# Substitutions in an antibody Fv against a bacterial polyketide cyclase

Target, polyketide cyclase (residues unprefixed): MNSKTLTVSIKASPKKVFEFASKPENMPKWAQAFCKSIKMDGNAWRIETPMGPAKVRFVTDAKNGVLDHYVEVAPGVTVYVPMRVVANGKDSEVIFTLFQLPSMADDKFAEDIHMVEQDLSTLKKCCEG

Starting Fv (H: heavy, L: light, each numbered sequentially): VH: QVQLQESGPGLVKPSETLSLTCTVSGFSAKDLPVHWVRQAPGKGLEWLGVIQRNGHKIYNTPFTSRLTISVDTSKNQFSLKLSSVTAADTAVYYCARLYAYVLDHWGQGTLVTVSS VL: EIVLTQSPDFQSVTPKEKVTITCRASQSVAKFLHWYQQKPDQSPKLLIKHADELESGIPSRFSGSGSGTDFTLTINSLEAEDAATYYCQQQNSFPKTFGQGTKLEIK

All structures and binding outcomes here were computed predictions, not assay measurements.

## Trial 1: L:D52N and L:K96E

This variant was predicted to bind far less strongly than the start, which remained the baseline. L:Asp52 had formed a salt bridge with Lys36, and L:Lys96 another with Glu111. No reliable pose emerged, but neutralizing one pair and putting like charges in the other plausibly explained the loss.

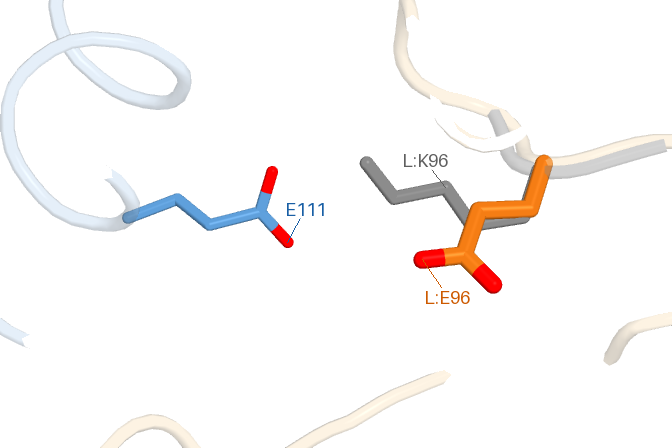
L:K96E laid onto the earlier pose near Glu111, with the old side chain gray, the new one orange and the target blue. Each close-up shows one of several predicted models, with close polar atoms joined by dashes; the text counts only contacts that most of the models share.

## Trial 2: L:A30Y

With L:A30Y, predicted affinity increased greatly, and the variant became the baseline. Both side chains lay against Met51, but the aromatic ring presumably covered more of that hydrophobic loop residue than a methyl group could. Elsewhere, H:Tyr101 lost its packing against Asp112.

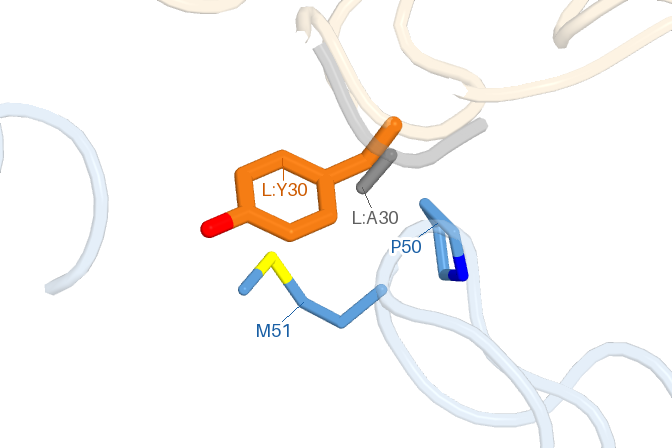
L:A30Y beside target Pro50 and Met51.

## Trial 3: L:Y30F and L:K31Y

Modelled engagement of the target waned, and the baseline stood. L:Phe30 still touched Met51. L:Tyr31 kept the backbone hydrogen bond and packing with Pro50 and also reached Gly52, while L:Asp52 regained a salt bridge to Lys36 that the baseline lacked. These contacts did not explain the decline.

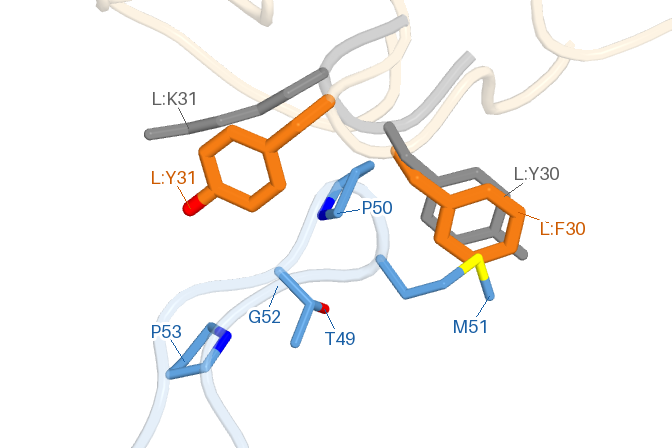
L:Y30F and L:K31Y along target Thr49 to Pro53.

## Trial 4: H:I58K

The H:I58K variant was predicted to bind far less strongly and was dropped. Like isoleucine, lysine rested against Asp107, and it even added a salt bridge there. The cost of partly burying a flexible, charged side chain may have outweighed that pairing.

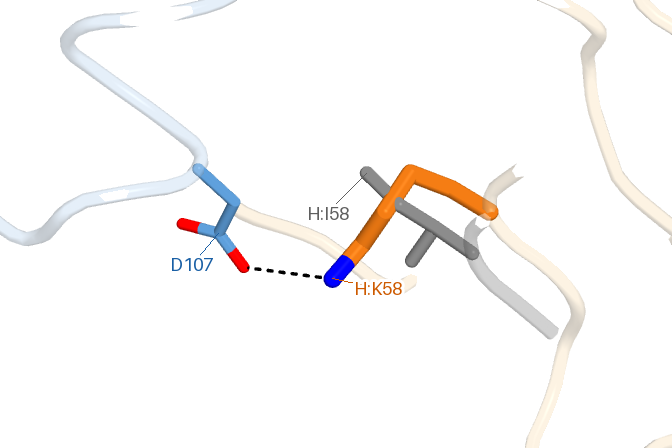
H:I58K beside target Asp107.

## Trial 5: L:H50W and L:F94R

Predicted affinity decreased sharply relative to the baseline, which was retained. L:His50 had hydrogen-bonded to Lys36 and touched Pro50, while L:Phe94 had lain against Asp107 and Glu111. The variant could not be placed with confidence. Crowding by tryptophan or loss of the phenyl ring could have been responsible, despite the acidic partners available to arginine.

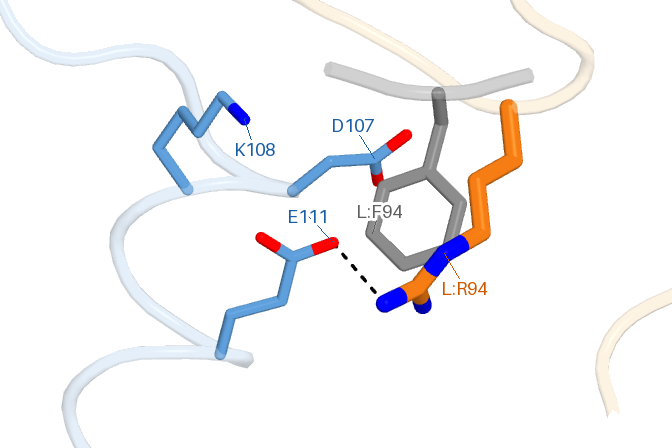
L:F94R with target Asp107, Lys108 and Glu111.

## Trial 6: H:Y101Q and L:Y30N

Computed engagement fell steeply, and neither substitution was kept. H:Tyr101 had nestled among Ala33, Phe34, Glu111 and Met115 and hydrogen-bonded to Asp112, while L:Tyr30 had covered Met51. The smaller amides likely could not replace that aromatic surface, though no dependable pose emerged and their effects were not separated.

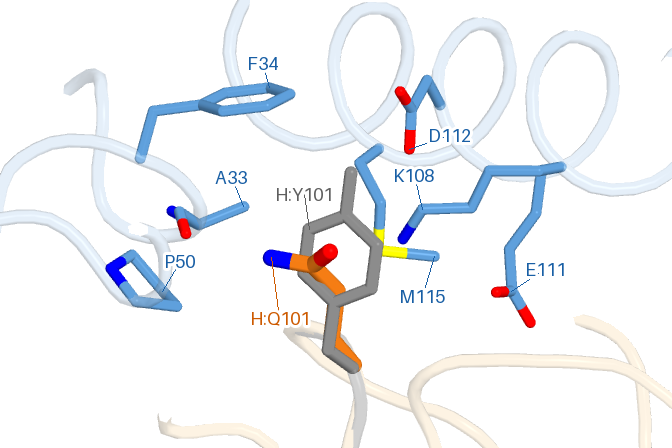
H:Y101Q laid onto the earlier pose near target Ala33, Phe34, Glu111, Asp112 and Met115.

## Trial 7: H:L98N and H:A100V

This variant was computed to bind much less strongly, leaving the baseline in place. H:Leu98 had contacted Glu111 and Met115, and H:Ala100 had sat against Ala33 with its backbone hydrogen-bonded to Gln118. The new pose was uncertain. Asparagine may have sacrificed nonpolar packing, or branched valine may have crowded this part of CDR-H3.

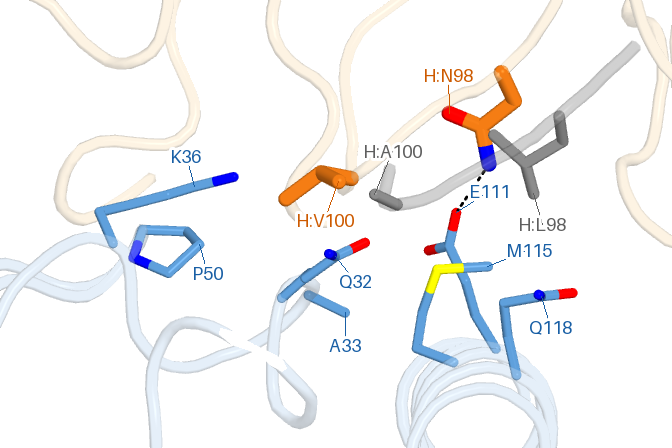
H:L98N and H:A100V near target Ala33, Glu111, Met115 and Gln118.

## Trial 8: L:N92Y

With L:N92Y, predicted affinity increased, and the substitution joined the baseline. Asparagine in CDR-L3 had only grazed Lys108, whereas tyrosine packed against it, plausibly using the lysine's methylene chain as a nonpolar surface. The L:Asp52 salt bridge to Lys36 also returned.

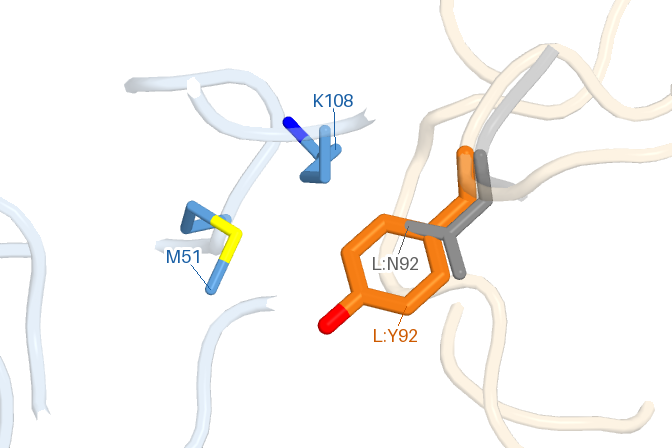
L:N92Y with target Met51 and Lys108.

## Trial 9: L:F32L and L:D52S

Modelled engagement weakened, so the baseline held. L:Phe32 had spanned Pro50 and Met51, but leucine reached only Pro50, and L:Ser52 lost the bridge to Lys36. L:His50 traded Pro50 packing for a hydrogen bond to Lys36, L:Tyr92 reached Met51, and H:Tyr101 lost contact with Glu111. Either substitution could have driven the decline.

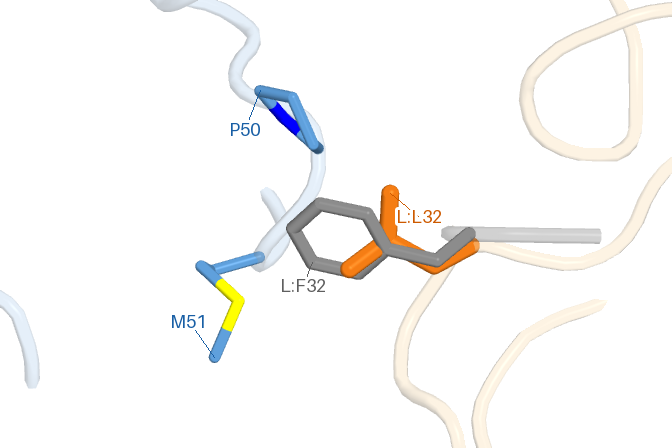
L:F32L beside target Pro50 and Met51.

## Trial 10: H:P33S and H:Q52M

This variant was predicted to bind more strongly, and both substitutions were carried forward. H:Pro33 had no stable contact in the baseline, whereas serine settled against His114. H:Gln52 had touched His114 and hydrogen-bonded to the Asp107 backbone; methionine instead lay along Ala110 and Glu111. H:Leu98 gained a backbone hydrogen bond to Gln118, while H:Leu32 left Gln118 and H:Tyr101 left Phe34. The pair may have fitted the helix better, but neither was tested alone.

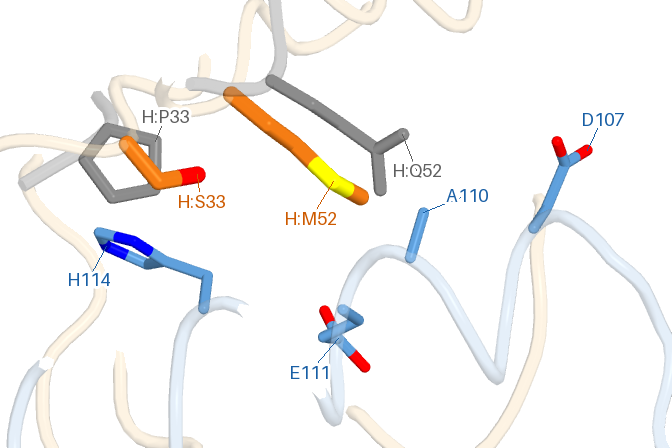
H:P33S and H:Q52M with target Asp107, Ala110, Glu111 and His114.

## Trial 11: H:Y101M

With H:Y101M, predicted affinity decreased greatly relative to the baseline, and tyrosine stayed. Methionine still touched Glu111 and Met115 but lost Ala33 and Asp112, including the hydrogen bond. H:Leu98 also lost its packing with Glu111, and H:Ala100 with Ala33. Gains elsewhere, including an L:Glu53 salt bridge to Lys36, apparently could not replace the ring and hydroxyl.

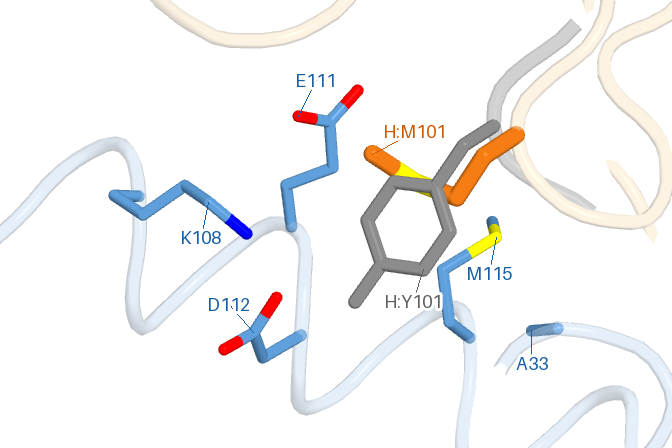
H:Y101M among target Ala33, Lys108, Glu111, Asp112 and Met115.

## Trial 12: H:A100S

Computed engagement persisted about unchanged, and the baseline kept alanine. Serine preserved the Ala33 contact and the backbone hydrogen bond to Gln118, while H:Tyr101 regained Phe34. A small side chain seemed to suffice, with or without a hydroxyl.

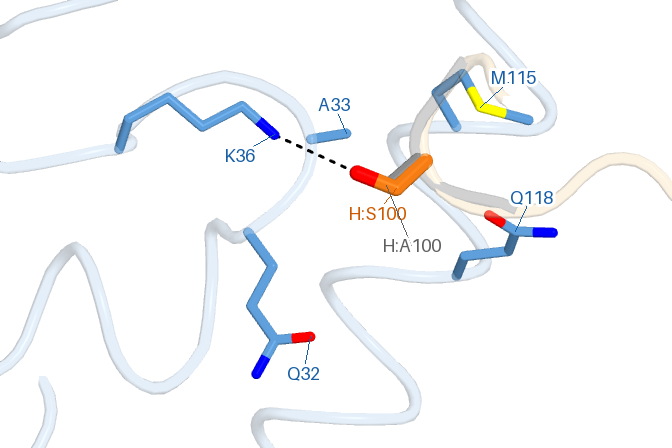
H:A100S near target Gln32, Ala33 and Gln118.

## Trial 13: L:F32G

The L:F32G variant was predicted to bind less strongly and was set aside. Glycine merely brushed Pro50, where phenylalanine had covered both Pro50 and Met51. L:Gln91 lost its hydrogen bond to Glu111, and L:Tyr92 its contact with Lys108, suggesting that the ring also supported CDR-L3. New heavy-chain contacts with His114 and Pro50 did not appear to compensate.

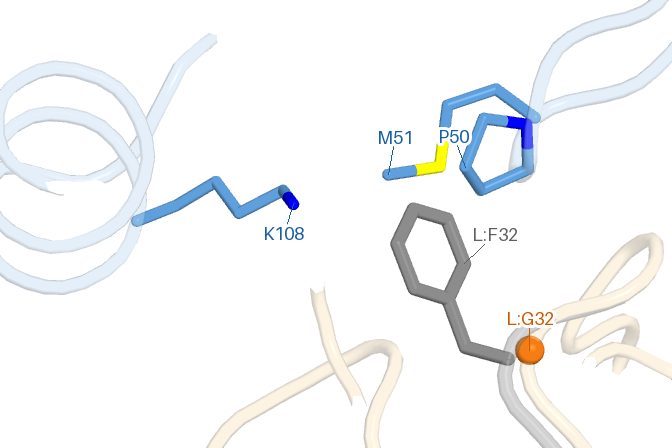
L:F32G with target Pro50, Met51 and Lys108.

## Trial 14: H:Y99Q

With H:Y99Q, predicted affinity roughly matched the baseline, which was retained. Tyrosine had hydrogen-bonded to Gln32 and leaned against Gln118; glutamine only skimmed Gln118, while H:Tyr101 regained Phe34. The lost contacts seemed to contribute little on balance.

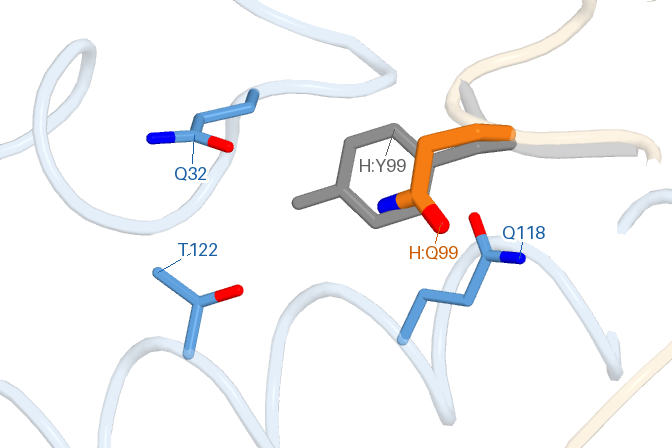
H:Y99Q near target Gln32, Gln118 and Thr122.

## The best design and what the predictions favored

The best design carried L:A30Y, L:N92Y, H:P33S and H:Q52M. It had a confidently modelled interface and was predicted to bind far more strongly than the start.

Final Fv: VH: QVQLQESGPGLVKPSETLSLTCTVSGFSAKDLSVHWVRQAPGKGLEWLGVIMRNGHKIYNTPFTSRLTISVDTSKNQFSLKLSSVTAADTAVYYCARLYAYVLDHWGQGTLVTVSS VL: EIVLTQSPDFQSVTPKEKVTITCRASQSVYKFLHWYQQKPDQSPKLLIKHADELESGIPSRFSGSGSGTDFTLTINSLEAEDAATYYCQQQYSFPKTFGQGTKLEIK

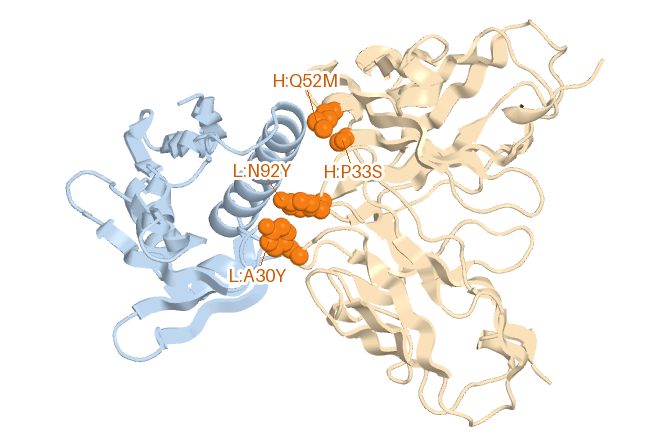
The final complex, with the target pale blue, the binder pale orange and the substituted side chains as orange spheres.

The predictions favored aromatic packing: H:Tyr101 between Ala33 and the helix bearing Asp112 and Met115, L:Tyr30 and L:Phe32 over the Pro50–Met51 loop, and L:Tyr92 against Lys108. Along the helix, they favored H:Ile58 at Asp107 and the pairing of H:Ser33 with H:Met52. They also supported keeping nonpolar H:Leu98 and L:Phe94 and a positive L:Lys96 opposite Glu111, although only double substitutions probed those positions.

H:Ala100 tolerated similarly small serine, and H:Tyr99 tolerated glutamine. The changes to avoid, by these predictions, were removing the rings of H:Tyr101 or L:Phe32 and trading nonpolar packing near Asp107 for a positive charge, even when a salt bridge formed.